# Designing an antibody Fv against RsfS

The target is ribosomal silencing factor RsfS from Caldisericota.

Target sequence: MLKGRELASFIAKIIKDKKGRDIQIVNIRNIAVFTDYFVVSTVEVAEHGEAVMEEIWKKLKFENNLIPFVEQDKTSDWIVLDYGDVMVHIMTEEKREFYRIEELWSNEDKSAAK

Starting binder, numbered sequentially along each chain: VH: QVQLQESGPGLVKPSETLSLTCTVSGGSINDLYGLRGWIRQPPGKGLEWIGSIFLEIIKYYNPSLKSRVTISVDTSKNQFSLKMNSMTAADTAVYYCARSTSGNGGLPPAQPFNGFGYWGQGTLVTVSS VL: QSALTQPPSVSGAPGQRVAISCTGSSANIGSGNNVHWYQQLPRTAPKLLIYGNYNQPSGVPDRFSGSQSGTSASLVITGLQPEDEADYFCQSLDTGLKALVFGTGTKVTVL

All structures and binding effects here are predicted by computation, not measured in a laboratory.

## Step 1: heavy-chain I58G and Y60M

How do these CDR-H2 changes affect binding strength?

Prediction: It falls sharply, and the starting design remains the reference.

Heavy-chain I58 rests against target F38, M87 and H89, and heavy-chain Y60 against target F34. The variant cannot be placed reliably on the target. Losing a branched side chain and an aromatic ring together probably strips away important hydrophobic contact.

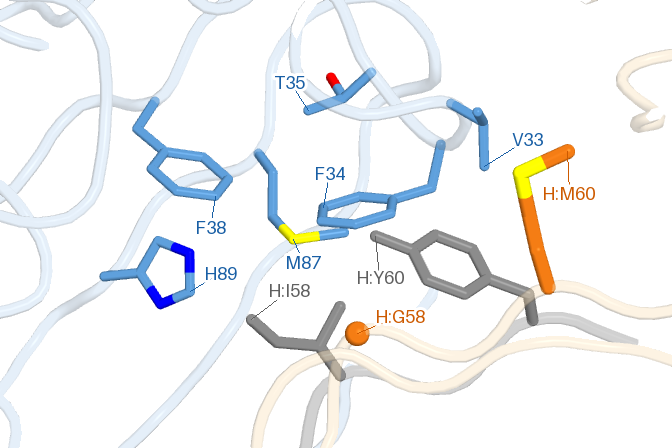
Heavy-chain I58G and Y60M near target F34, F38, M87 and H89, with old side chains gray, new ones orange and target residues blue. Dashes in these pictures mark polar contacts in a single prediction; the description keeps to bonds found in a majority of the models.

## Step 2: heavy-chain Y60F and light-chain K98R

Does this pair weaken binding?

Prediction: No, it strengthens it, and the variant becomes the reference.

Without its hydroxyl, heavy-chain F60 keeps target F34 and adds M87, a fitting nonpolar partner. In CDR-L3, light-chain K98 only grazes target F34, whereas arginine hydrogen-bonds to that backbone and forms a salt bridge with target D82. Either change could be responsible.

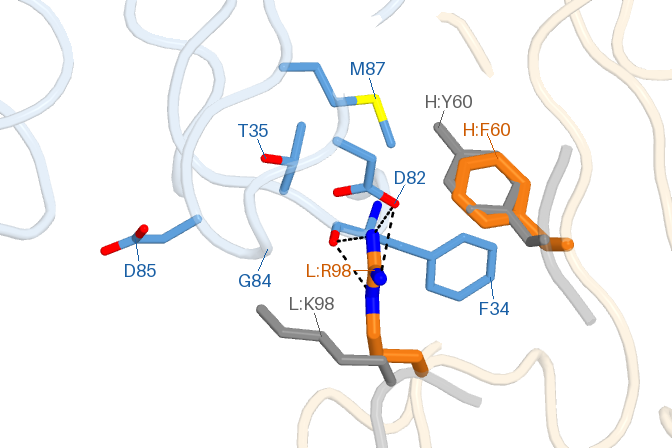
Heavy-chain Y60F and light-chain K98R near target F34, D82 and M87.

## Step 3: heavy-chain L107Q and P108I, light-chain Q56R

Which way, if any, do these changes move binding?

Prediction: Upward, giving a new reference.

In CDR-H3, Q107 gains contact with target L104 and S106. Heavy-chain P108 only brushes target S106, while I108 packs against target L104 and W105. Unlike proline, it has a backbone NH, which may help explain its backbone hydrogen bond to target L104, a bond heavy-chain A110 loses. Light-chain position 56, in CDR-L2, makes no lasting contact either way.

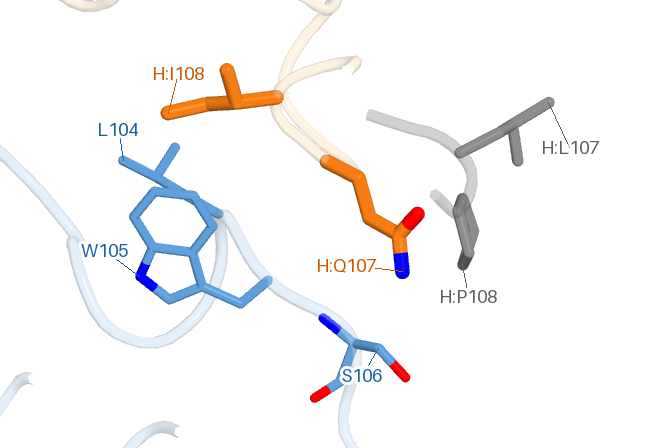
Heavy-chain L107Q and P108I near target L104, W105 and S106, with the old binder overlaid on the new pose.

## Step 4: heavy-chain Y33Q and G106S

What is the impact on binding strength?

Prediction: It decreases, so the reference stands.

Heavy-chain Y33, in CDR-H1, lies against target Y99 and L104; glutamine keeps only L104. In CDR-H3, S106 loses glycine's faint contacts. The pose shifts, and heavy-chain I108 lets go of target L104 and W105. Both the missing ring and a less flexible loop may contribute.

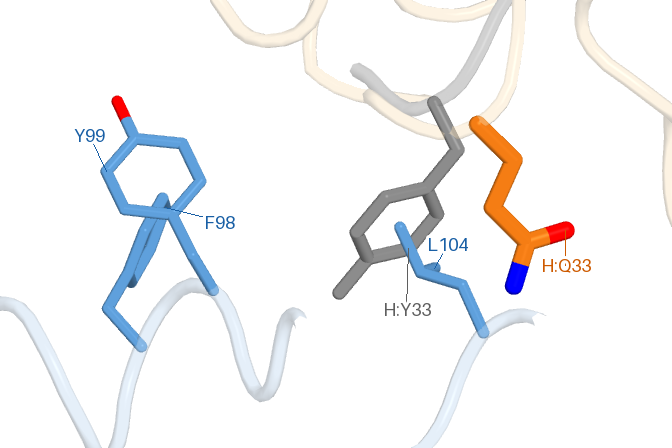
Heavy-chain Y33Q near target F98, Y99 and L104.

## Step 5: heavy-chain L32K and light-chain Y54S

Is the result a weaker binder?

Prediction: No, a stronger one, which becomes the reference.

In CDR-H1, L32 touches target F98, while K32 reaches Y99 too, plausibly laying its long carbon chain along the rings. Light-chain position 54, in CDR-L2, has no steady contact before or after. The pose shifts, bringing heavy-chain F54 and I58 onto target F34 but costing heavy-chain I108 its backbone hydrogen bond.

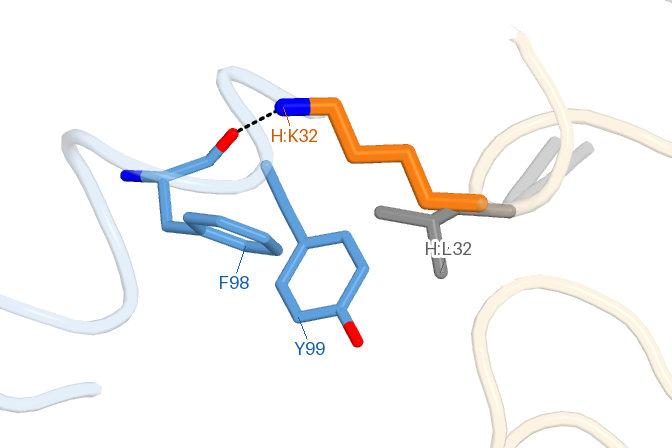
Heavy-chain L32K near target F98 and Y99.

## Step 6: heavy-chain K59R and N104P

In what direction does binding move?

Prediction: Downward; the reference is kept.

In CDR-H2, R59 retains lysine's salt bridge to target E71 but not its packing. Heavy-chain position 104 stays off the target, yet proline may reshape CDR-H3, since heavy-chain I108 loses target R100, E103 and L104.

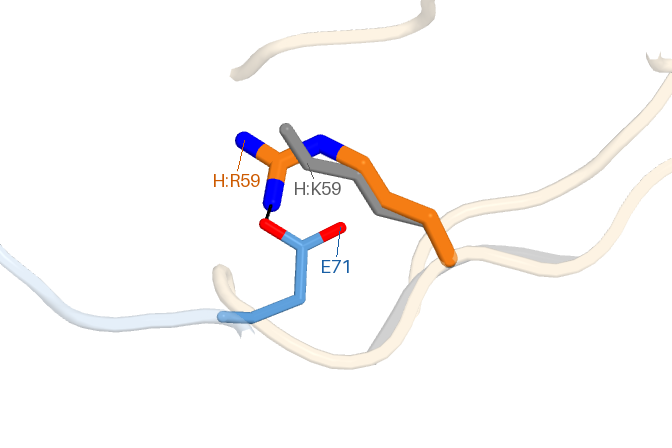
Heavy-chain K59R beside target E71.

## Step 7: heavy-chain P109T and G115S

What do these CDR-H3 changes do to binding strength?

Prediction: It is about the same, and neither is carried forward.

Heavy-chain position 109 only skims the target with either side chain, and 115 makes no stable contact. In a shifted pose, heavy-chain I108 regains its backbone bond to target L104 while heavy-chain I58 loses target F34 and F38, so gains and losses may cancel.

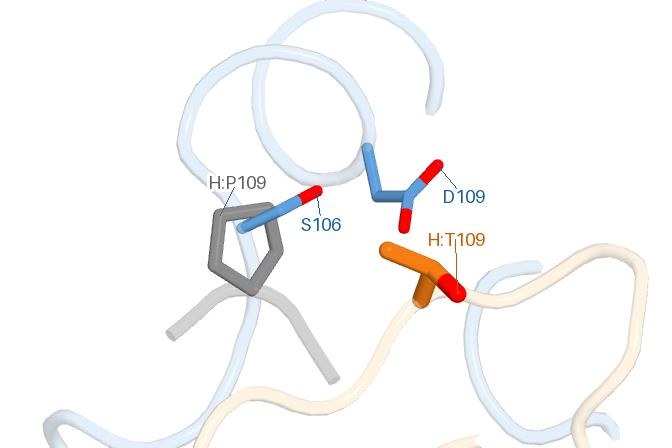
Heavy-chain P109T near target S106 and D109, with the old binder overlaid on the new pose.

## Step 8: heavy-chain L55G, I57V and K59R

Do these CDR-H2 changes weaken binding?

Prediction: Yes, greatly; the reference stays.

Heavy-chain L55 nestles among target W78, Y99, I101 and L104, a hydrophobic patch that glycine hardly reaches. Heavy-chain V57 trades target E71 for D73, and heavy-chain R59 again keeps only the salt bridge. Heavy-chain Y33 also loses its hold on target Y99. The vacated patch is the likeliest cause, though it is not tested alone.

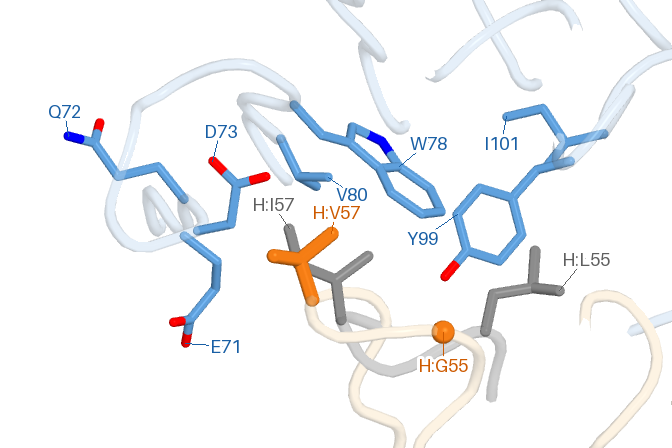
Heavy-chain L55G and I57V near target E71, D73, W78, Y99 and I101.

## Step 9: heavy-chain G105P, P109T and N114G

Where do these CDR-H3 changes take binding?

Prediction: Down, leaving the reference in place.

None of these positions grips the target before or after. However, heavy-chain I108 loses target R100 and E103, and heavy-chain F113 loses target A32. Because P109T is tolerated in step 7, suspicion falls on the other two, which alter backbone flexibility.

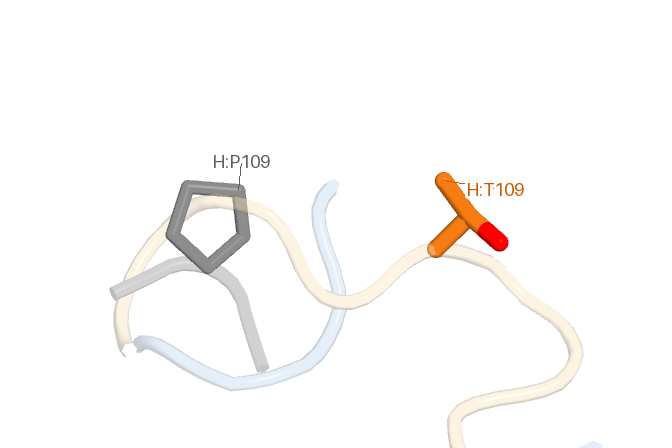
Heavy-chain P109T, with the old binder overlaid on the new pose and no target residue close enough to draw.

## Step 10: heavy-chain K59R and S100T, light-chain S31A

How does binding strength respond?

Prediction: It decreases, and the changes are dropped.

Heavy-chain R59 once more pairs with target E71 without packing. Heavy-chain position 100, in CDR-H3, remains out of contact, and light-chain A31, in CDR-L1, loses a faint touch on target N30. The pose shifts and heavy-chain I58 leaves target F34 and F38, which may matter more.

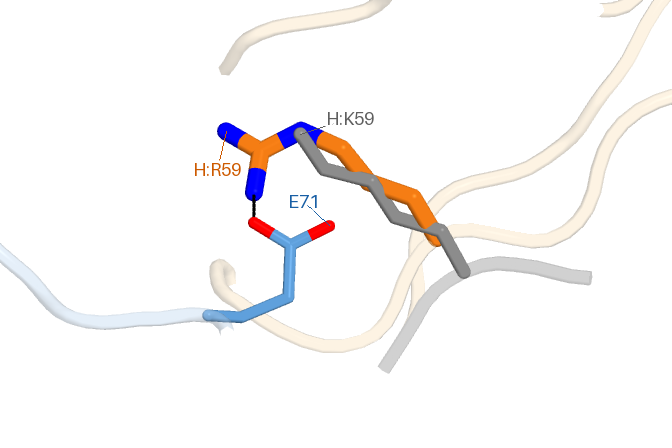
Heavy-chain K59R beside target E71.

## Step 11: heavy-chain I108F and P109S

Does this CDR-H3 pair make a weaker binder?

Prediction: Yes, so the reference holds.

Heavy-chain I108 fits against target R100, E103 and L104, whereas phenylalanine merely brushes L104 and S106. Heavy-chain position 109 stays marginal. A flat, bulky ring may fit poorly here, or losing the neighboring proline may loosen the loop.

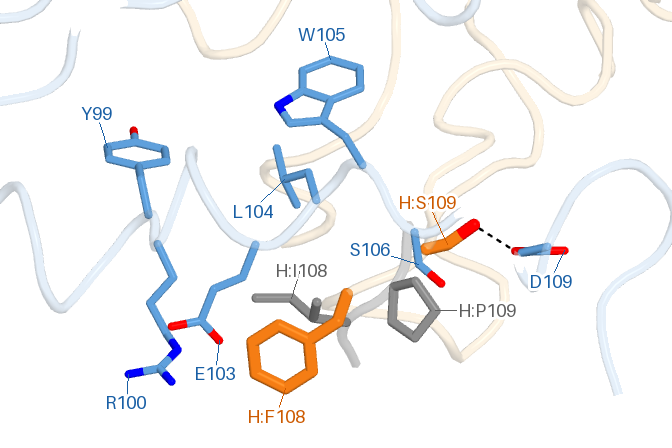
Heavy-chain I108F and P109S near target R100, E103, L104 and S106.

## Step 12: heavy-chain D31E and G105P, light-chain L93V

Does binding move up, down or neither?

Prediction: Down; the reference is unchanged.

Neither heavy-chain site, in CDR-H1 and CDR-H3, holds the target, and light-chain V93, in CDR-L3, keeps leucine's contact with target V33. As in step 9, heavy-chain I108 and F113 lose contacts, suggesting that the shared G105P distorts their loop.

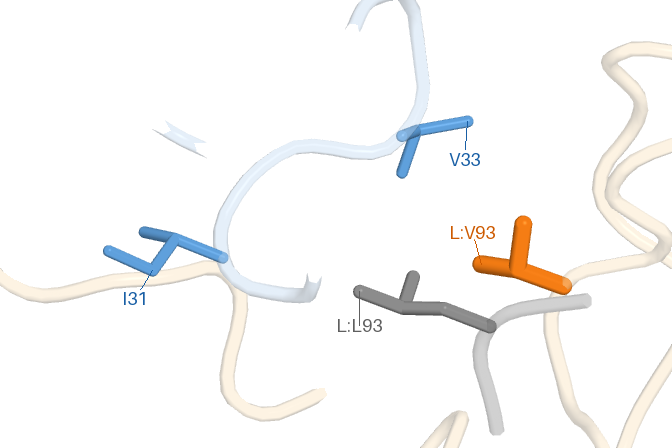
Light-chain L93V near target I31 and V33.

## Step 13: heavy-chain F60W and light-chain D94H

What is the effect on binding strength?

Prediction: It declines, and the reference is retained.

Heavy-chain F60 contacts target V33 and F34; tryptophan keeps only F34. The larger ring may crowd its neighbors, as heavy-chain F54 loses target F34 and heavy-chain I58 loses target F38. In CDR-L3, H94 gives up aspartate's slight contact with target V33.

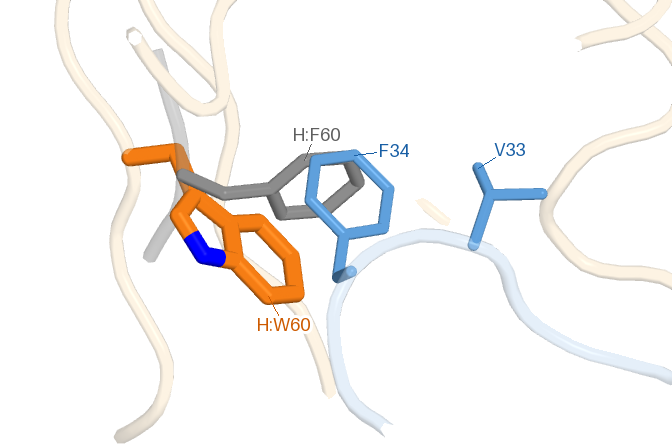
Heavy-chain F60W near target V33 and F34.

## Step 14: heavy-chain I57Y and light-chain R98E

Do these changes weaken the binder?

Prediction: Yes, and neither is kept.

The binder adopts a different pose. Heavy-chain I57 sits on target E71, Q72, W78 and V80, while tyrosine meets E50, M53 and Q72. Light-chain R98 forms salt bridges with target D36 and D85; glutamate, which those acids should repel, ends up by target F62. Added bulk and reversed charge are both plausible causes.

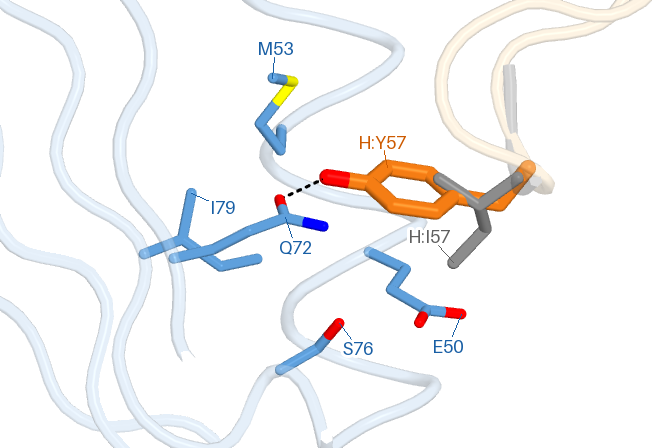
Heavy-chain I57Y near target E50, M53 and Q72, with the old binder overlaid on the new pose.

## Step 15: heavy-chain E56R and light-chain S31A

Which way does binding go?

Prediction: Downward, so the reference remains.

In CDR-H2, E56 forms a salt bridge with target K95 and both packs against and hydrogen-bonds to target Y99. Arginine keeps the hydrogen bond and pairs with target D73, but loses the packing and puts positive charge near K95, probably a poor trade. Light-chain position 31 grazes target N30 either way.

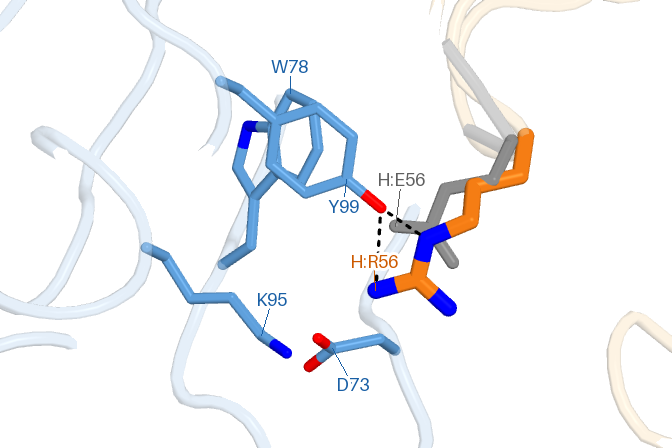
Heavy-chain E56R near target D73, K95 and Y99.

## Step 16: heavy-chain L55G and F60Y

What impact does this CDR-H2 pair have on binding strength?

Prediction: It drops steeply, and the reference stands.

No dependable pose emerges. Heavy-chain Y60 restores a hydroxyl beside target V33 and F34, but the starting design docks with that tyrosine. Removing heavy-chain L55 from its hydrophobic patch, as in step 8, is the more likely explanation.

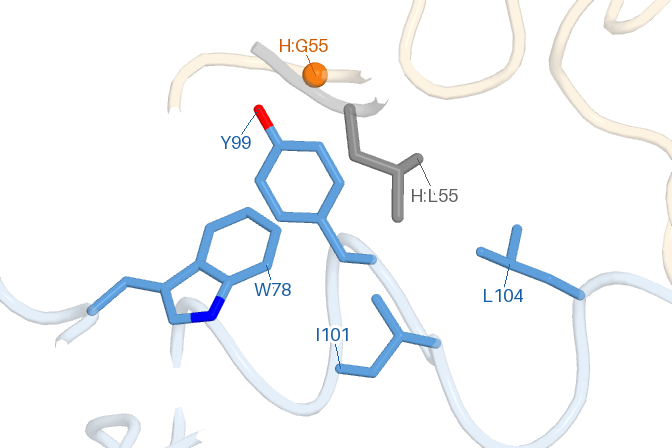
Heavy-chain L55G near target W78, Y99, I101 and L104.

## The final design

The best design comes from step 5 and has a confidently modelled interface. It carries heavy-chain L32K, Y60F, L107Q and P108I with light-chain Y54S, Q56R and K98R, and is predicted to bind far better than the start.

Final sequence: VH: QVQLQESGPGLVKPSETLSLTCTVSGGSINDKYGLRGWIRQPPGKGLEWIGSIFLEIIKFYNPSLKSRVTISVDTSKNQFSLKMNSMTAADTAVYYCARSTSGNGGQIPAQPFNGFGYWGQGTLVTVSS VL: QSALTQPPSVSGAPGQRVAISCTGSSANIGSGNNVHWYQQLPRTAPKLLIYGNSNRPSGVPDRFSGSQSGTSASLVITGLQPEDEADYFCQSLDTGLRALVFGTGTKVTVL

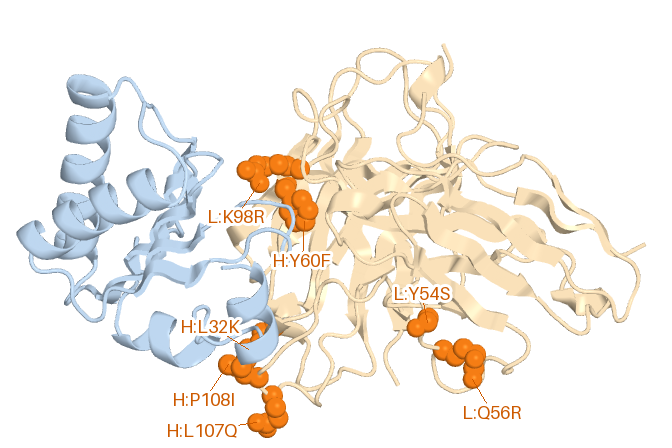
The final complex, with the target pale blue, the binder pale orange and side chains that differ from the start as orange spheres.

## What this target wants

Because changes come in groups, preferences at single positions are inferences. The predictions favor a hydrophobic CDR-H2: L55 against target W78, Y99, I101 and L104; I57 against target W78 and V80; I58 against target F38, M87 and H89; and F54 and F60 around target F34. Alongside it, heavy-chain K32 and aromatic Y33 cover target Y99, and branched heavy-chain I108 meets target L104.

They also favor complementary charges: heavy-chain E56 for target K95, heavy-chain K59 for target E71, and light-chain R98 for target D36 and D85.

Above all, they argue against glycine at heavy-chain 55 or 58, one of which appears in every large predicted loss. Weaker predicted binding also accompanies charge reversals, arginine at heavy-chain 59, larger rings at heavy-chain 57, 60 or 108, and proline at heavy-chain 104 or 105, where a residue may shape the loop without touching the target.